The target is a bacterial acylphosphatase: MITRFRLHIQGKVQGVFYRKSAQIHALSLNLKGWVRNLPDGSVEAEIEGDPEACQAMIQWCRQGPPMAQIRDVAVEEIPVCGDTQFIVRK

The starting binder is a nanobody, numbered sequentially along its chain: QVQLQESGGGLVQAGGSLRLSCAASGSTISNKTAGWYRQAPGKEREFVATIFPSGSTIYADSVKGRFTISRDNAKNTVYLQMNSLKPEDTAVYYCAVIEVPSYEDDNAYQYWGQGTQVTVSS

Modelled complex:
Amino acid sequence: MITRFRLHIQGKVQGVFYRKSAQIHALSLNLKGWVRNLPDGSVEAEIEGDPEACQAMIQWCRQGPPMAQIRDVAVEEIPVCGDTQFIVRK
Amino acid sequence: QVQLQESGGGLVQAGGSLRLSCAASGSTISNKTAGWYRQAPGKEREFVATIFPSGSTIYADSVKGRFTISRDNAKNTVYLQMNSLKPEDTAVYYCAVIEVPSYEDDNAYQYWGQGTQVTVSS
């Protein structure tokens, strides 16, 4: 079974290696999708894969890398898309 | 370029223990994220355990409390100690290491071992 989620991560989350750390974490959980910076200073991601792995990734996103300061992580389940990689995108 | 070789798989009765090893060559893995994954017949490959450069670890809920990932930096080797094994743990187990390029725009990627079979009988 495969699920997909969109995440909107707010706080001090740009310039702190959030996207690369998210990529490493998603790869380690065998997840697909992407992560990007938004112009307003937040981070957006979509994650797809095993439901347990998705929930673990969501919990990590609330913590982030050491220098990040997470104010909020909004989560929305969305339709599966069939991604084959997890990439940092612009 | 990292090369990974798993060992320690085999046949074991339920309740038993096995220790898997993943020996790396071609690069040191002490500063890299390493993990174990498994694939049972007819199923997708799933996450089992990860160890980060900091030494912190994460586990799939199905193995928490029974499996332990560790690393011996002197031997350039990652281990998976599997205790209280169940028939549902039967799978090919794969080791993987994540390579992180120095440029932020370059994507990280994984190197995989060949896999080792673990079979747990009732």

The site centres on a target helix carrying K20, Q23, I24, H25, L27, S28 and L29, flanked by loop residues N30, I87 and V88. The binder meets it with all three CDR loops and with framework residues Y37, R45, F47 and D61. All structures and binding changes here are computed, and none was measured in a laboratory. Each trial alters the best design so far, called the parent.

Trial 1 makes the substitution I98S in the binder's CDR3, where isoleucine packs against target I24, L27 and S28. Is it expected to increase affinity?

Prediction: No; a large decrease is expected. The variant has no reliable bound structure. Small, polar serine probably leaves a hydrophobic patch of the helix uncovered.

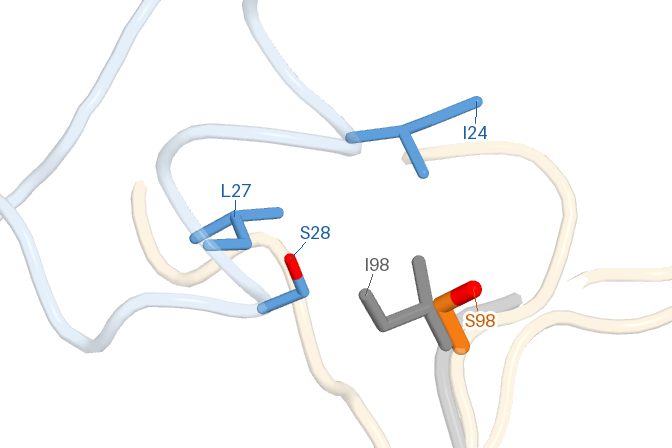
I98S with target I24, L27 and S28; close-ups show the old side chain in gray, the new in orange and target residues in blue. In every panel, a dashed line is a polar contact in that particular model; the text follows the consensus of the predictions, so the two can differ.

Trial 2 is F52T in CDR2, replacing a ring that rests on target H25. With threonine there, would the modelled binder hold on more firmly?

Prediction: No, less firmly. T52 makes no lasting contact, and binder T33 also loses its packing on target I24. Threonine seems too short to reach the histidine.

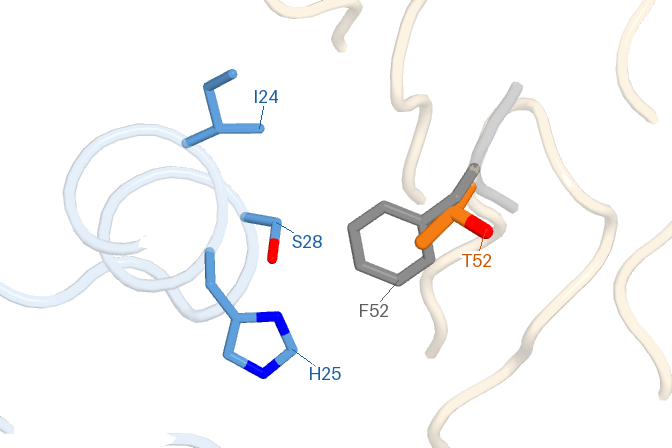
F52T with target I24, H25 and S28.

Trial 3 is N107Q in CDR3. The asparagine hydrogen-bonds to target Q23 and the V88 backbone, and packs against Q23 and I87. Does the substitution weaken or strengthen the predicted association?

Prediction: It strengthens it, and this variant becomes the parent. Q107 keeps both hydrogen bonds and now packs against I87 and V88, although binder D61 loses a backbone hydrogen bond to target E52. The extra methylene may let the same amide bridge helix and loop more comfortably.

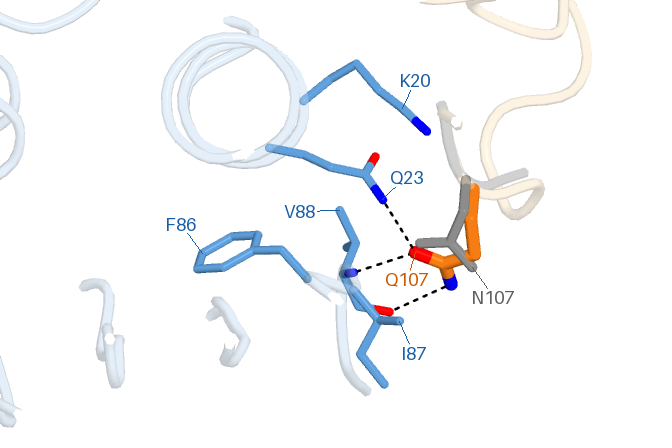
N107Q with target Q23, I87 and V88.

Trial 4 combines I58Q, Q107M and Q110Y. In the parent, I58 of CDR2 lies against target L29, Q107 bridges Q23 and V88, and Q110 of CDR3 packs on L27 and hydrogen-bonds to its backbone. Might this make a weaker binder in the model?

Prediction: Yes, much weaker, with no dependable placement on the target. Methionine lacks the bridging amide, glutamine is a polar partner for L29, and tyrosine is bulky. Any of these could be responsible.

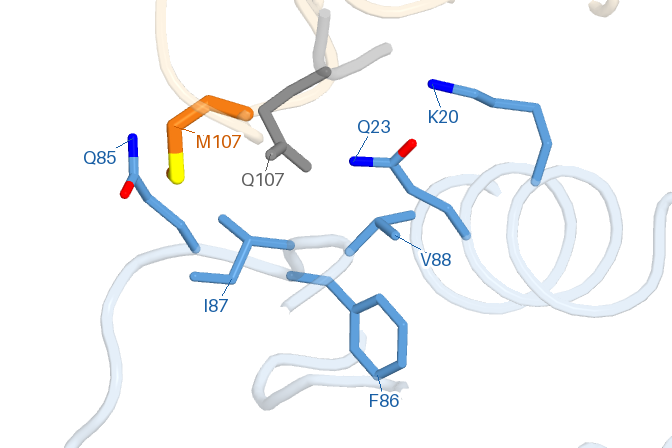
Q107M with target Q23, I87 and V88.

Trial 5 changes CDR3 with V100I, S102D and Q107S. V100 packs against target K20 and I24, S102 has no regular partner, and Q107 bonds to Q23 and V88. Is the computed result better, worse or a tie?

Prediction: Far worse. No convincing complex emerges. Serine is probably too short to span Q23 and V88, though its effect cannot be separated from the others.

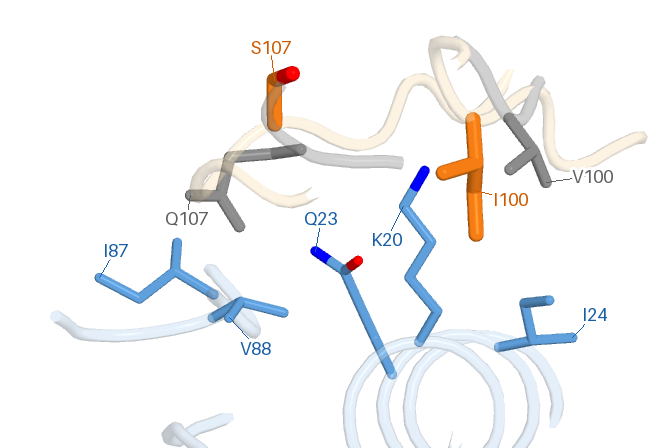
Q107S and V100I with target K20, Q23, I24 and V88.

Trial 6 is E104H, at a CDR3 glutamate that only grazes target R19 and K20. Is affinity expected to rise?

Prediction: No; a large drop is expected, and the binder's position becomes uncertain. Such light contacts hardly explain this. Perhaps the negative charge matters near these two basic residues.

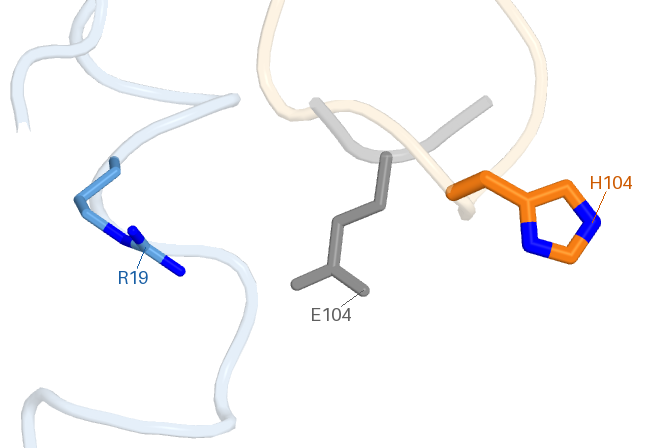
E104H with target R19.

Trial 7 is Q107T, replacing the amide that links target Q23 to the V88 backbone. Would threonine give a firmer predicted hold?

Prediction: No, a much looser one. Both hydrogen bonds disappear and CDR3 changes partners. The backbones of binder T107 and D105 now bond to target K20, that of D106 switches from K20 to Q23, and A108 loses its bond to Q23. Binder Y103 also reaches target F17. The new contacts apparently cannot replace the bridge.

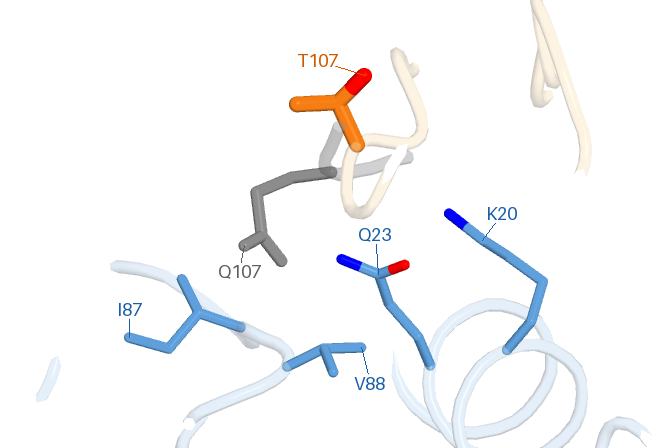
Q107T with target K20, Q23, I87 and V88.

Trial 8 is I98K, at the isoleucine covering target I24, L27 and S28. Does lysine weaken or strengthen the modelled association?

Prediction: It weakens it greatly, leaving no trustworthy binding geometry. Lysine has plenty of carbon, but its flexible chain and charged tip probably suit this nonpolar patch poorly.

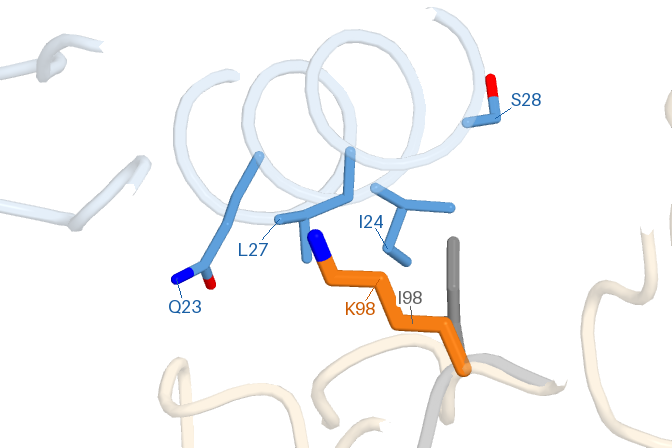
I98K with target I24, L27 and S28.

Trial 9 brings V100A, A108S and Y109R to CDR3. V100 contacts target K20 and I24, A108 sits against Q23 and bonds to it through its backbone, and Y109 brushes L27. Would you expect a weaker binder?

Prediction: Yes, far weaker, and the model settles on no clear complex. All three substitutions trim nonpolar surface or add polarity beside the helix, so the cost may be shared.

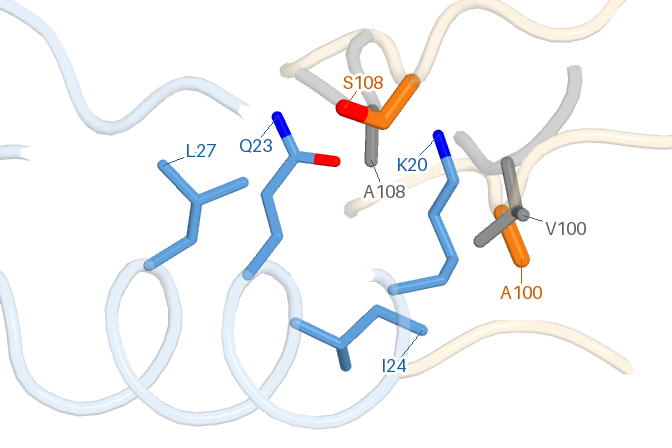
A108S and V100A with target K20, Q23, I24 and L27.

Trial 10 is A108E alone, at the alanine that packs and hydrogen-bonds against target Q23. How would you tag the computed result: better, worse or tie?

Prediction: Worse by a wide margin, with no reliable docking. Glutamate has the same backbone groups, but its long, charged side chain may not fit where the loop runs so close to the helix.

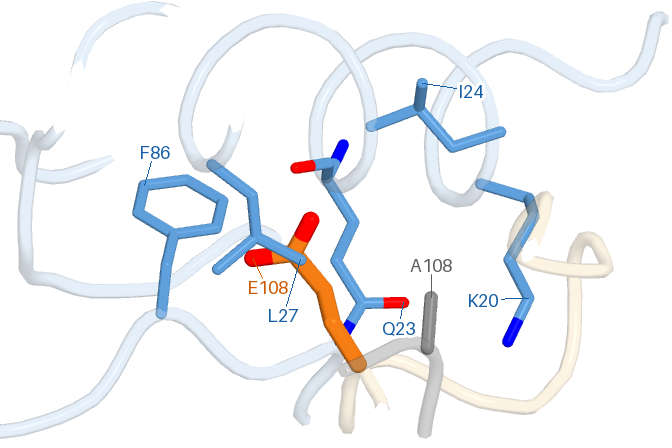
A108E with target Q23, I24 and L27.

Trial 11 is I98L, exchanging the residue on target I24, L27 and S28 for its isomer. Is an increase in affinity expected?

Prediction: No; a large decrease is expected, and the binding mode is unresolved. Leucine matches isoleucine in size and hydrophobicity but branches one carbon farther out, which suggests that shape matters here.

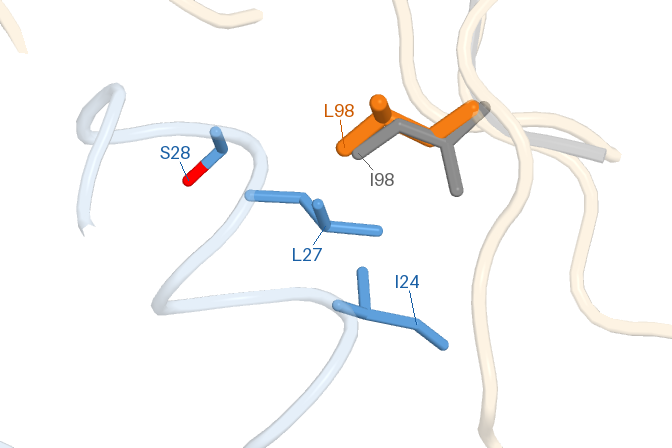
I98L with target I24, L27 and S28.

Trial 12 joins F52Y, V100P and E104D. F52 lies on target H25, V100 meets K20 and I24, and E104 skims R19 and K20. Would the modelled binder grip more firmly?

Prediction: No, far less firmly, and no credible bound arrangement appears. Proline may distort CDR3, or the tyrosine hydroxyl may be unwelcome near H25. This trial cannot distinguish the causes.

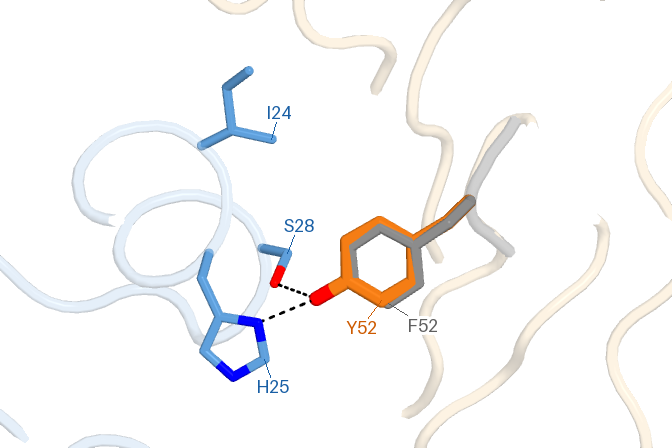
F52Y with target I24, H25 and S28.

Trial 13 makes T33S in CDR1 with T50Q and I58T in CDR2. The old residues pack against target I24, S28 and L29, respectively. Is the predicted association weakened or strengthened?

Prediction: Greatly weakened, with the binder's placement in doubt. Positions 33 and 58 lose nonpolar carbon while position 50 grows longer, and together these changes plausibly spoil the fit along the helix.

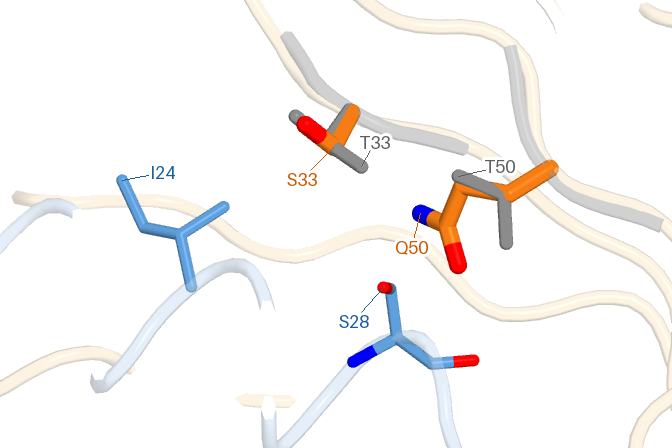
T33S and T50Q with target I24 and S28.

Trial 14 combines T50H, F52T and D106Q. T50 touches target S28, F52 touches H25, and the backbone of D106 in CDR3 bonds to K20. Might the binder come out weaker in the model?

Prediction: Yes, much weaker, without a dependable complex. F52T was already unfavorable alone. Crowding at S28 or the loss of an acid near K20 may add to the cost.

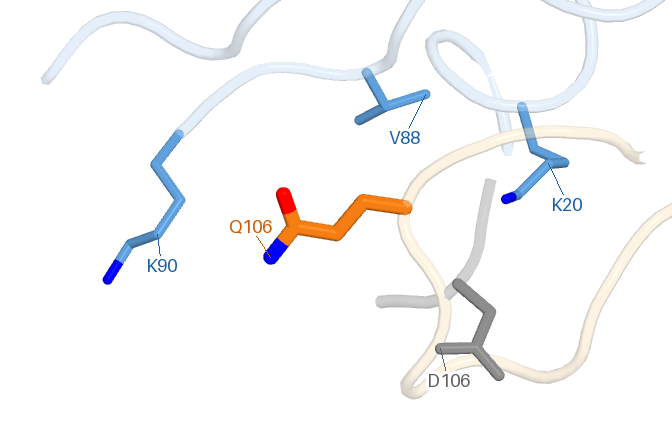
D106Q with target K20, V88 and K90.

Trial 15 is F52M, replacing the aromatic partner of target H25 with a flexible nonpolar chain. Is the computed outcome better, worse or a tie?

Prediction: Far worse. M52 still packs against H25, so the contacts do not explain the loss. A flat, rigid ring may fit the histidine in a way methionine cannot.

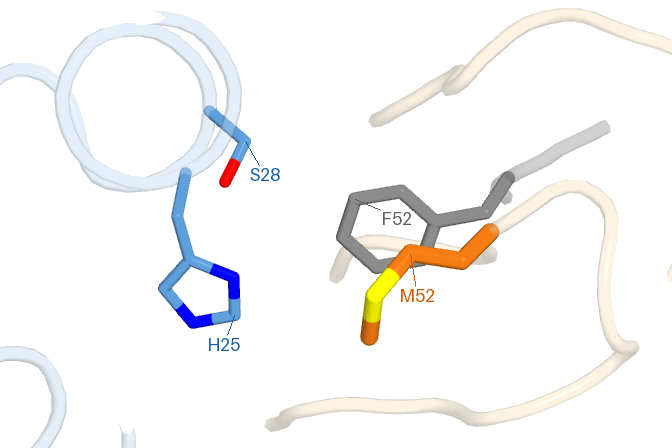
F52M with target H25 and S28.

Trial 16 makes V100I, P101E and E104D in CDR3. V100 packs on target K20 and I24, P101 has no persistent contact, and E104 lightly touches R19 and K20. Is affinity expected to increase?

Prediction: Yes, an increase is expected, and this variant becomes the parent. The contacts do not show why: I100 only grazes K20, E101 and D104 have no stable partners, and binder Q107 stops packing on target V88. A changed loop shape, or added negative charge near R19 and K20, might help. No single substitution earns the credit, and V100I and E104D each appeared earlier in unfavorable combinations.

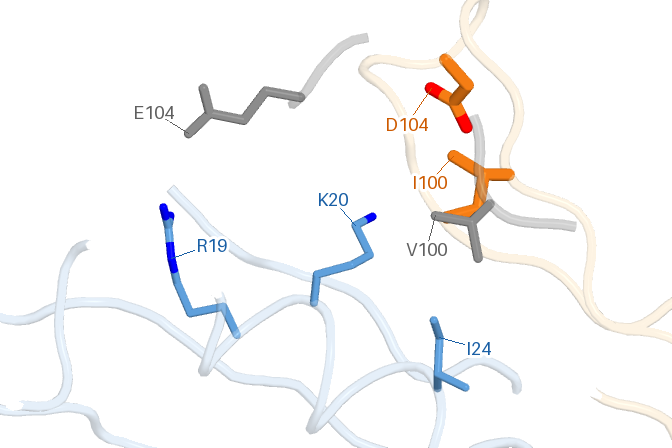
V100I and E104D with target R19, K20 and I24.

Trial 17 introduces D105W, Q107F and Y109L in CDR3. D105 brushes target K90, Q107 bonds to Q23 and the V88 backbone, and Y109 lightly meets L27 and Q85. Would the predicted hold be firmer?

Prediction: No, far looser, with no convincing bound structure. Phenylalanine cannot make the bridging hydrogen bonds and tryptophan removes an acid near K90, either of which could contribute.

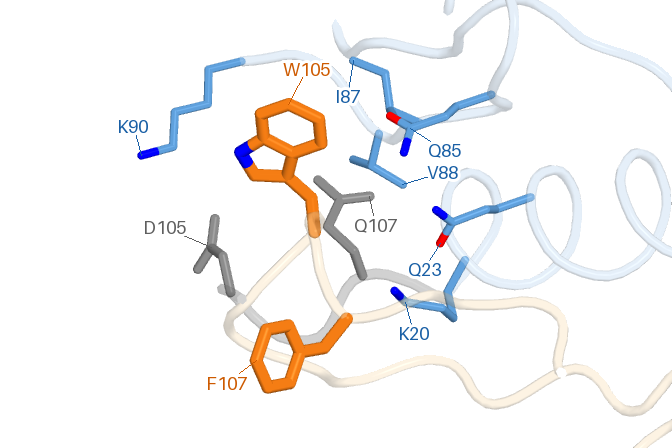
D105W and Q107F with target Q23, V88 and K90.

Trial 18 combines F52Y, D105E and Y109L. In this parent, F52 packs against target H25 and S28, while D105 just reaches K90 and Y109 just reaches L27 and Q85. Does the modelled association weaken or strengthen?

Prediction: It weakens sharply, and the binder cannot be placed reliably. F52Y and Y109L each recur from an unfavorable combination, but neither is tested alone, so the cause remains open.

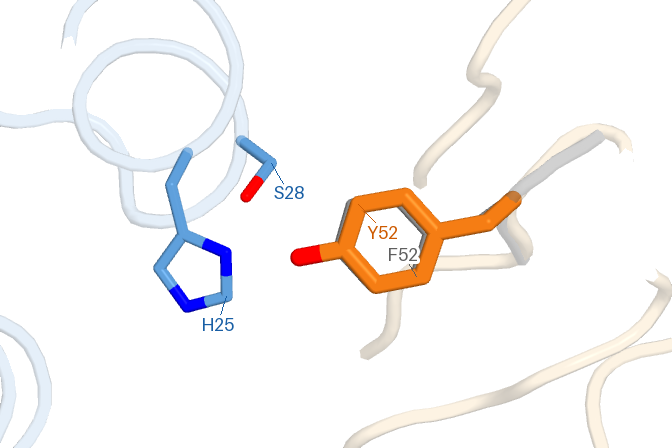
F52Y with target H25 and S28.

Trial 19 makes I98V, Y109F and Q110Y. I98 covers target I24, L27 and S28, Y109 skims L27 and Q85, and Q110 packs on L27 and bonds to its backbone. Would you expect a weaker binder?

Prediction: Yes, far weaker, with no clear binding mode. Valine may underfill the patch, and tyrosine may be unable to reproduce the bond to L27. Their separate effects are unknown.

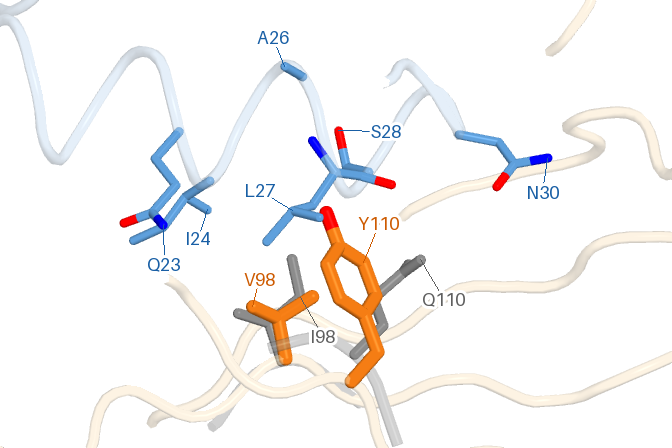
I98V and Q110Y with target I24, L27 and S28.

The best design overall comes from trial 16 and carries V100I, P101E, E104D and N107Q. It is predicted to bind far better than the start, although its modelled interface is only moderately certain.

Its sequence is: QVQLQESGGGLVQAGGSLRLSCAASGSTISNKTAGWYRQAPGKEREFVATIFPSGSTIYADSVKGRFTISRDNAKNTVYLQMNSLKPEDTAVYYCAVIEIESYDDDQAYQYWGQGTQVTVSS

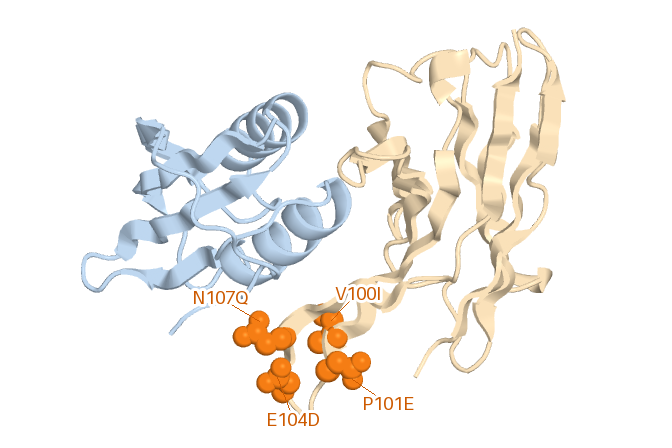
The final complex, with the target in pale blue, the binder in pale orange and side chains that differ from the start as orange spheres.

What does this target want from a binder? The predictions favor closely fitted nonpolar side chains along its helix: isoleucine at binder position 98 against target I24, L27 and S28, and phenylalanine at 52 against H25. Even similar hydrophobic replacements fare poorly. At binder position 107 they favor an amide, glutamine over asparagine, linking target Q23 to the V88 backbone. They also favor small alanine at 108 beside Q23 and, more tentatively, an acidic CDR3 near target R19 and K20.

In the final model, binder T33 and I58 cover target I24 and L29, while T50, D106 and Q110 hydrogen-bond to S28, K20 and L27, respectively. These positions were changed only in combinations, so their individual needs are less certain. Binder Y37, R45, F47 and D61 contact target S28, N30, L29 and E52 but were never varied. The predictions argue against reshaping or adding polarity at 98, removing the ring at 52, dropping the amide at 107, placing a large charged residue at 108, or trading the acid at 104 for histidine.